Q: What surface of the target does this nanobody cover?

A: The target is an exonuclease domain-containing protein from Euteleostomi, and the nanobody sits across a helix, nearby strands and loops, where hydrophobic and charged side chains mix. All structures and binding outcomes here are computed, not measured.

Q: Here are the sequences, each numbered sequentially rather than by an antibody scheme.

Target: MAGSREVVAMDCEMVGLGPLRESGLARCSLVNVYGAVLYDKFIRPEGEITDYRTRVSGVTPQHMVGATPFAVARLEVPFPSSPTAAEL

Starting nanobody: QVQLQESGGGLVQAGGSLRLSCAASGRSISNYTLGWFRQAPGKEREFVAAVFLFGGSTYNADSVKGRFTISRDNAKNTVSLQMNSLKPEDTAVYYCAADRIGGILSNQYKYWGQGTQVTVSS

Backbone model:
Amino acid sequence: MAGSREVVAMDCEMVGLGPLRESGLARCSLVNVYGAVLYDKFIRPEGEITDYRTRVSGVTPQHMVGATPFAVARLEVPFPSSPTAAEL
Amino acid sequence: QVQLQESGGGLVQAGGSLRLSCAASGRSISNYTLGWFRQAPGKEREFVAAVFLFGGSTYNADSVKGRFTISRDNAKNTVSLQMNSLKPEDTAVYYCAADRIGGILSNQYKYWGQGTQVTVSS
């Protein structure tokens, strides 16, 4: 197994939150230079999901069962400083 | 394959301190998220603390926040749990766990130690 922890690609999926359907992070995956998956989790965003956006996000209500709370996910992954931003 | 062995458990009076240690072998822990879980008789296994692979951030369960500190030592291939201000409610078997990703749920960890008993007397 390649030992590199350097992230070279990040892919995130967003859902709509609250009455305005603002984007919230619901899934994130990270890979290194060798294509090894370093992180791949569904994330429970803070606030009510009002639009799963499933056709483009692939996220369903079932995925949110047992999903990692966003507060924990931001400790697991060194995201940029925005709670809704994903490094693309 | 990672093998984990806990140590440092025992009997301690309420208000006291203990330091648990978990020695890993087979592979370096530098590529793993490490966690501590505990299980009291008749209860489900409960998350205690984790140190995450990315960023090195730690996270503690609310019940132990401010009292317990998880730390990793990659050079010694160990993870430790410093437990201060112990309460009778902290009595449990404590388990060390490791995973490439980890989290705050027990089913997110692939490798487990055998556990060490901690007993806090009134």
């Amino acid at each position: 197994m390649a030992g590199s922890r350097e992230v070279v690609a990040m892919d995130c999926e967003m859902v709509g939150l609250g009455p305005l359907r603002e984007s919230g992070l619901a899934r994130c995956s990270l890979v290194n230079v060798y294509g090894a998956v370093l992180y791949d989790k569904f994330i429970r965003p803070e606030g009510e999901i009002t639009d799963y956006r499933t056709r483009v996000s692939g996220v369903t209500p079932q995925h949110m069962v047992g999903a990692t709370p966003f507060a924990v996910a931001r400790l697991e992954v060194p995201f940029p400083s925005s709670p809704t931003a994903a490094e693309l | 394959q990672v093998q984990l062995q806990e140590s440092g458990g025992g009997l301690v009076q309420a208000g006291g301190s203990l330091r648990l240690s978990c020695a890993a072998s087979g592979r370096s822990i530098s590529n793993y998220t490490l966690g501590w879980f505990r299980q009291a008789p008749g209860k489900e296994r409960e998350f205690v603390a984790a140190v995450f692979l990315f960023g090195g951030s730690t996270y503690n369960a609310d019940s132990v926040k401010g009292r317990f500190t998880i730390s990793r030592d990659n050079a010694k291939n160990t993870v430790s749990l410093q437990m201060n201000s112990l309460k009778p409610e902290d009595t449990a078997v404590y388990y060390c766990a490791a995973d490439r990703i980890g989290g705050i749920l027990s089913n997110q960890y692939k490798y487990w130690g055998q556990g060490t008993q901690v007993t806090v007397s009134s």

The best design so far serves as the template for each change. In the binder's CDR2, Leu53 rests against target Arg5. Should I prioritize Leu53Trp?

A: No, predicted binding falls. The design has no reliable placement on the target, so it is only an inference that the indole is too bulky here.

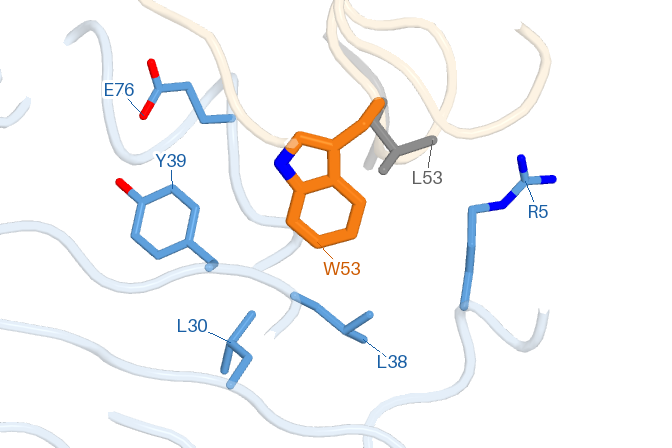
Leu53Trp is overlaid on the template's pose near target Arg5, Leu38 and Tyr39, with the old side chain gray, the new one orange and target residues blue. In every panel, a dashed line is a polar contact in that particular model; a bond that most other predictions lack is treated as absent in the text.

Q: Next door, binder Phe52 lies against target Leu75 and Glu76. Is binding preserved with Phe52Met?

A: No, it is predicted to be reduced, and the new contacts are uncertain. A flexible chain may cover the end of the helix less well than a flat ring.

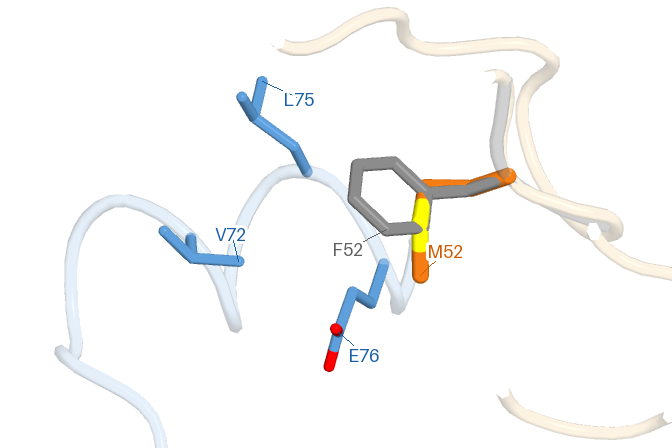
Phe52Met is overlaid on the template's pose beside target Val72, Leu75 and Glu76.

Q: Does Phe52Arg, replacing the same ring, retain less affinity than the template?

A: Yes, it is expected to retain less, and no dependable pose emerges. Arginine could in principle pair with target Glu76, but it probably replaces the ring's hydrophobic packing poorly.

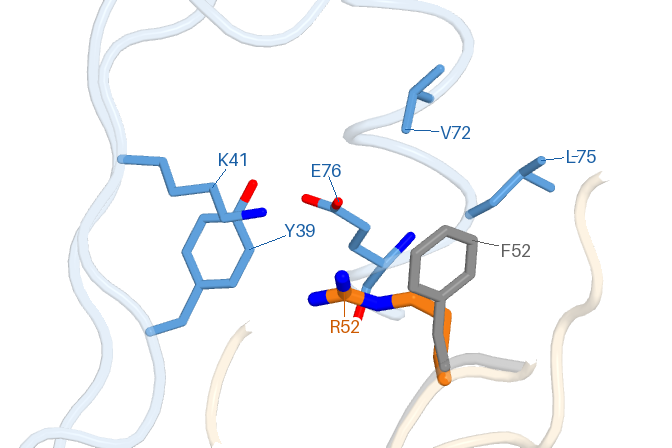
Phe52Arg is superimposed on the template's pose near target Tyr39, Lys41, Leu75 and Glu76.

Q: Would Phe52Leu give the target a stronger partner at that spot?

A: No, a weaker one in the predictions, with its placement unresolved. Together, these substitutions suggest that the aromatic shape matters as well as hydrophobicity.

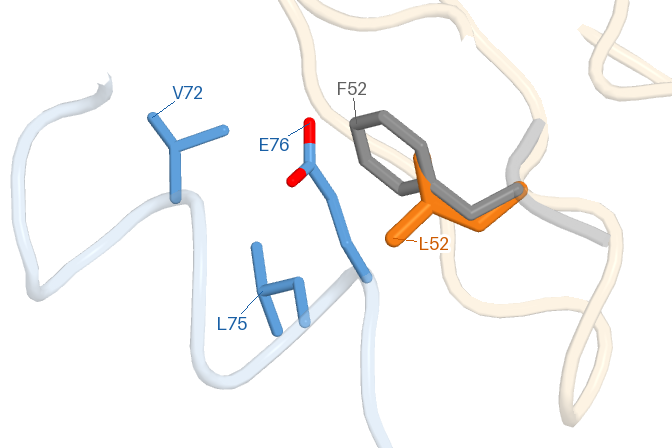
Phe52Leu is set on the template's pose by target Val72, Leu75 and Glu76.

Q: In CDR3, Gly103 only grazes target Lys41 and Glu76. In what direction, if any, would Gly103His move binding?

A: Downward, as computed. The histidine's contacts cannot be assigned, but there may be little room for a side chain.

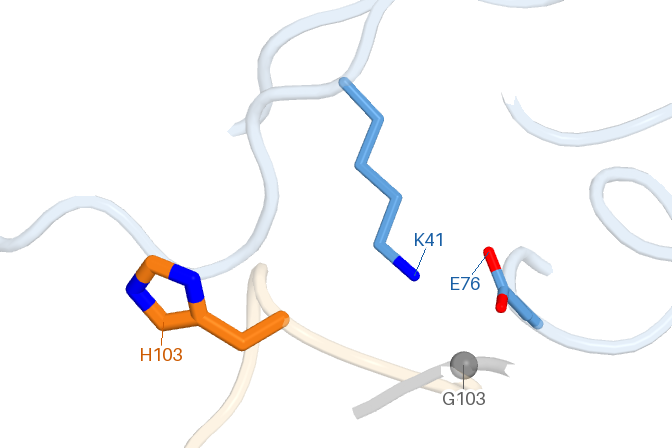
Gly103His is overlaid on the template's pose near target Lys41 and Glu76.

Q: Arg100, also in CDR3, brushes target Leu38. Should I prioritize Arg100Gly?

A: There is no particular reason to, as predicted binding is about unchanged. Glycine makes no lasting contact, which suggests the arginine contributes little in this template. Arg100 stays.

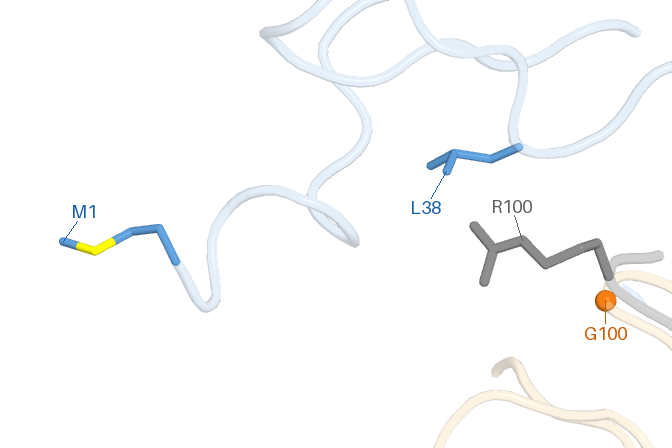
Arg100Gly is shown with target Met1 and Leu38.

Q: Ser30 in CDR1 hydrogen-bonds through its backbone to target Arg5. Is binding preserved with Ser30Thr?

A: Yes, it is essentially preserved in the model. Threonine makes the same bond, presumably because the side chain takes no part in it. The starting nanobody remains the template.

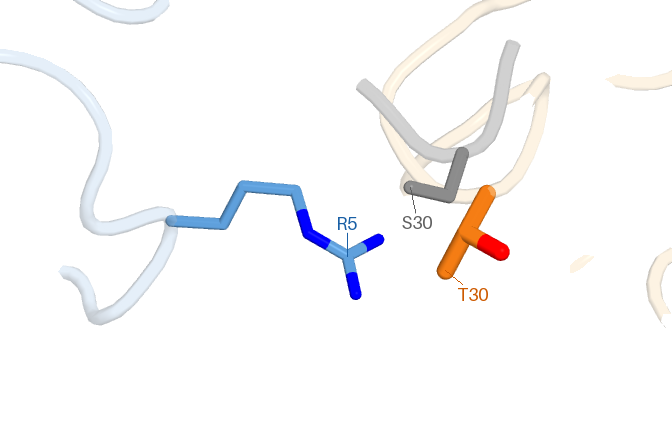
Ser30Thr appears beside target Arg5.

Q: Ile104 in CDR3 nestles against target Pro69 and Val72. Does Ile104Phe retain less affinity?

A: Yes, its computed affinity is lower. Its pose is uncertain, though this patch may suit a compact, branched side chain better than a ring.

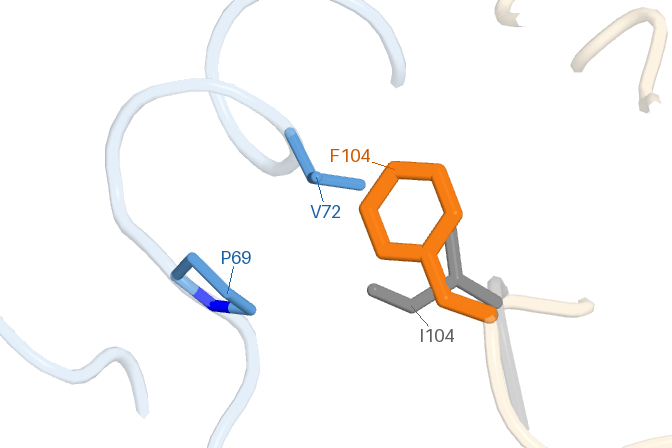
Ile104Phe is superimposed on the template's pose by target Pro69 and Val72.

Q: Its CDR3 neighbor Leu105 makes only glancing contact with target Gly66. Would Leu105Tyr give the target a stronger partner?

A: Yes, a stronger one is predicted. Tyr105 hydrogen-bonds to the backbone of target Ala67, probably because its longer reach and hydroxyl provide a link that leucine's side chain cannot. This design becomes the template.

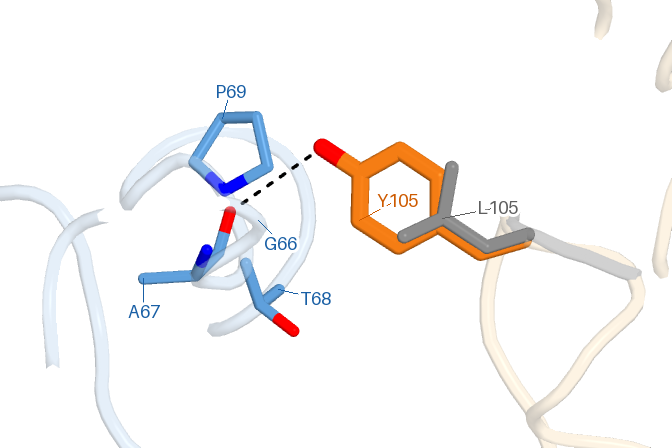
Leu105Tyr is shown alongside target Gly66, Ala67, Thr68 and Pro69.

Q: Gly55 in CDR2 has no consistent contact with the target. Which way, if any, would Gly55Asn move binding?

A: Sharply downward in the predictions, leaving no trustworthy pose. Contacts do not explain this; the loop may need a backbone shape that glycine adopts most easily.

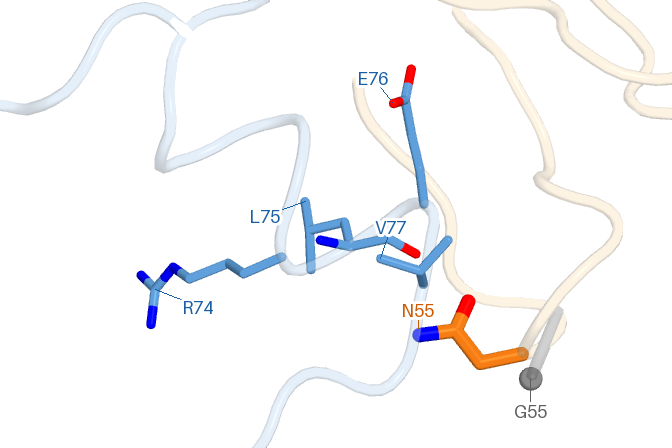
Gly55Asn is overlaid on the template's pose near target Arg74, Leu75, Glu76 and Val77.

Q: Back at binder Gly103, which skims target Lys41 and Glu76, should I prioritize Gly103Tyr?

A: No, expected binding falls steeply, and the design cannot be placed with confidence. As with histidine, a ring may crowd the interface or distort CDR3.

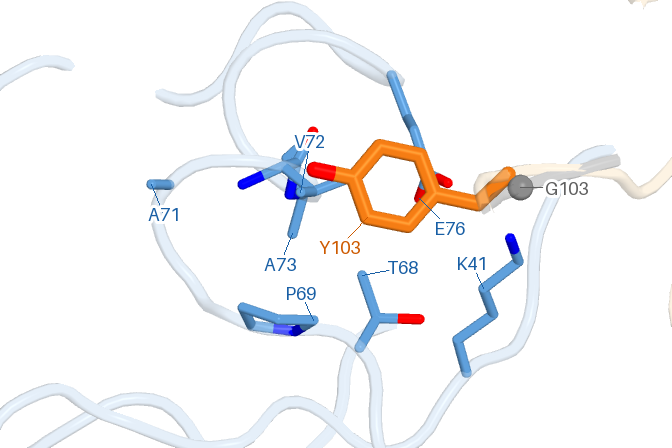
Gly103Tyr is set on the template's pose near target Lys41, Pro69, Val72 and Glu76.

Q: Phe54 in CDR2 presses against target Leu38, Val77 and Pro78. Is binding preserved with Phe54Arg?

A: No, modelled binding is reduced. Arg54 still touches target Pro78 and hydrogen-bonds to the backbone of target Arg74, while binder Phe52 gains contact with target Val72. These gains apparently do not repay the lost hydrophobic packing against Leu38 and Val77.

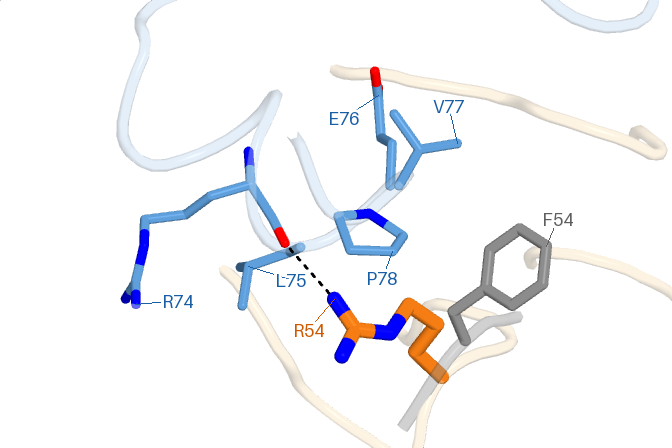
Phe54Arg is shown near target Arg74, Val77 and Pro78, with the earlier binder laid onto the new pose.

Q: Tyr59 in CDR2 leans on Val72 and Leu75 of the target's helix. Does Tyr59Met retain less affinity?

A: Yes, far less by prediction, with no clear binding arrangement. The helix probably favors a broad, rigid ring here too.

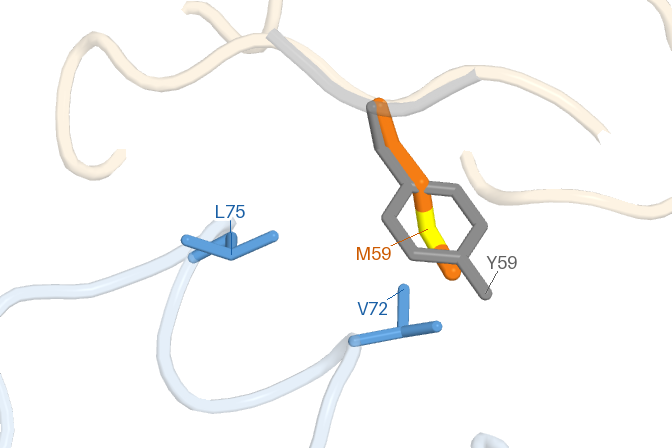
Tyr59Met is superimposed on the template's pose beside target Val72 and Leu75.

Q: The backbone of Gly102 in CDR3 hydrogen-bonds to target Lys41. Would Gly102Ala make a stronger partner?

A: No, it is expected to be much weaker. Its contacts are uncertain, but even a methyl group may obstruct the close approach or backbone geometry that the bond needs.

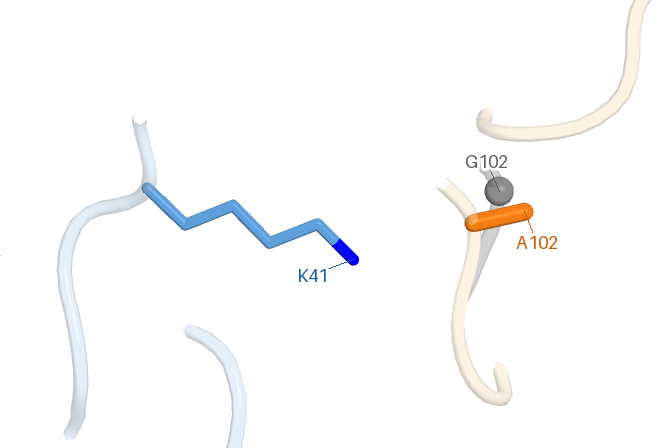
Gly102Ala appears with target Lys41.

Q: In what direction would Gly102His, at that same hydrogen bond, move binding?

A: Far downward, as modelled, again without a settled pose. With both a small and a large replacement faring badly, the position seems to need glycine.

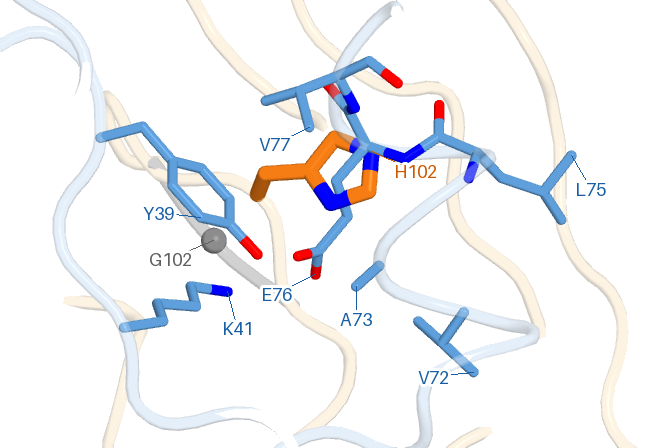
Gly102His is overlaid on the template's pose near target Tyr39, Lys41, Val72 and Glu76.

Q: In the template, Ile101 of CDR3 sits against target strand residues Leu38 and Tyr39. Should I prioritize Ile101Pro?

A: Yes, predicted binding rises. Pro101 contacts target Tyr39 and Lys41, while binder Phe54 gains target Leu30 and binder Arg100 settles against target Leu38. Proline may hold the loop in a shape that fits. It joins Tyr105 in the template.

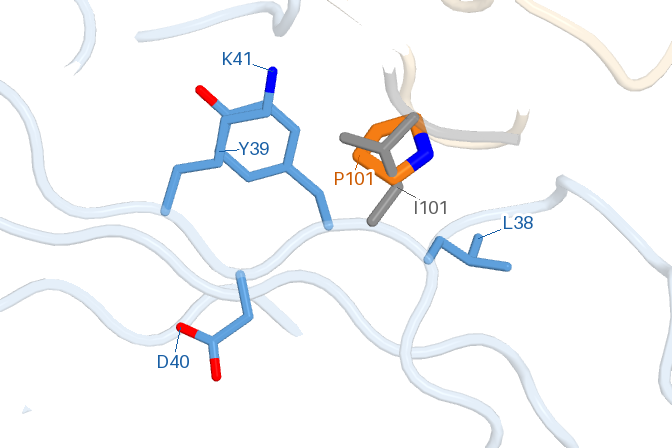
Ile101Pro is shown with target Leu38, Tyr39, Asp40 and Lys41.

Q: Gln108 in CDR3 lightly touches target Lys41 and Thr68. Is binding preserved with Gln108Glu?

A: Preserved and improved, according to the prediction. Glu108 forms a salt bridge with target Lys41, so the gain likely comes from adding a complementary charge at nearly the same size. This change is kept.

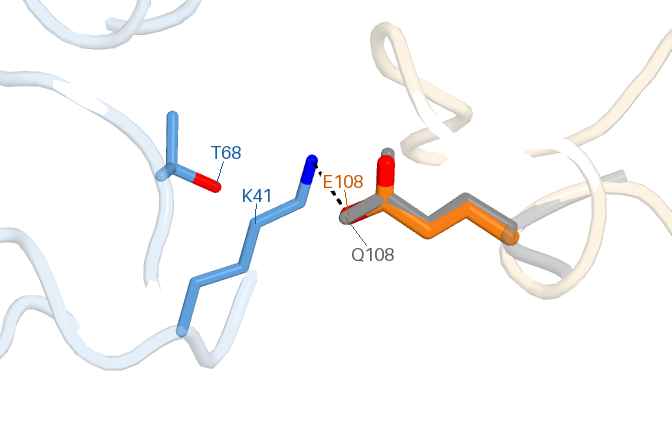
Gln108Glu appears beside target Lys41 and Thr68.

Q: Which design comes out best overall?

A: The one combining Ile101Pro, Leu105Tyr and Gln108Glu. It is predicted to bind far better than the start, with a confidently modelled interface.

Final nanobody: QVQLQESGGGLVQAGGSLRLSCAASGRSISNYTLGWFRQAPGKEREFVAAVFLFGGSTYNADSVKGRFTISRDNAKNTVSLQMNSLKPEDTAVYYCAADRPGGIYSNEYKYWGQGTQVTVSS

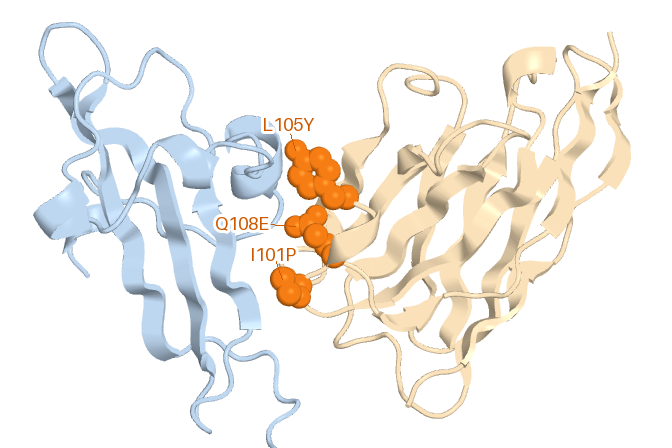
The final complex has the target in pale blue and the binder in pale orange, with Pro101, Tyr105 and Glu108 as orange spheres.

Q: What does this target want from a binder?

A: The predictions favor aromatic CDR2 side chains on its hydrophobic surfaces: Phe52 and Tyr59 around target Leu75, and Phe54 against target Val7, Leu30, Leu38 and Pro78. Binder Leu53 and Ile104 fare better than the larger rings tried there.

Around target Lys41, they favor a CDR3 with proline at 101, a backbone hydrogen bond from Gly102 and a negative charge at 108, while Tyr105 reaches the backbone of target Ala67. Binder position 30 accepts serine or threonine, and Arg100 appears dispensable, though its removal is examined only in the starting design.

The predictions argue against trading the CDR2 rings for aliphatic or charged side chains, and especially against replacing the binder's glycines at 55, 102 and 103, even where they scarcely meet the target.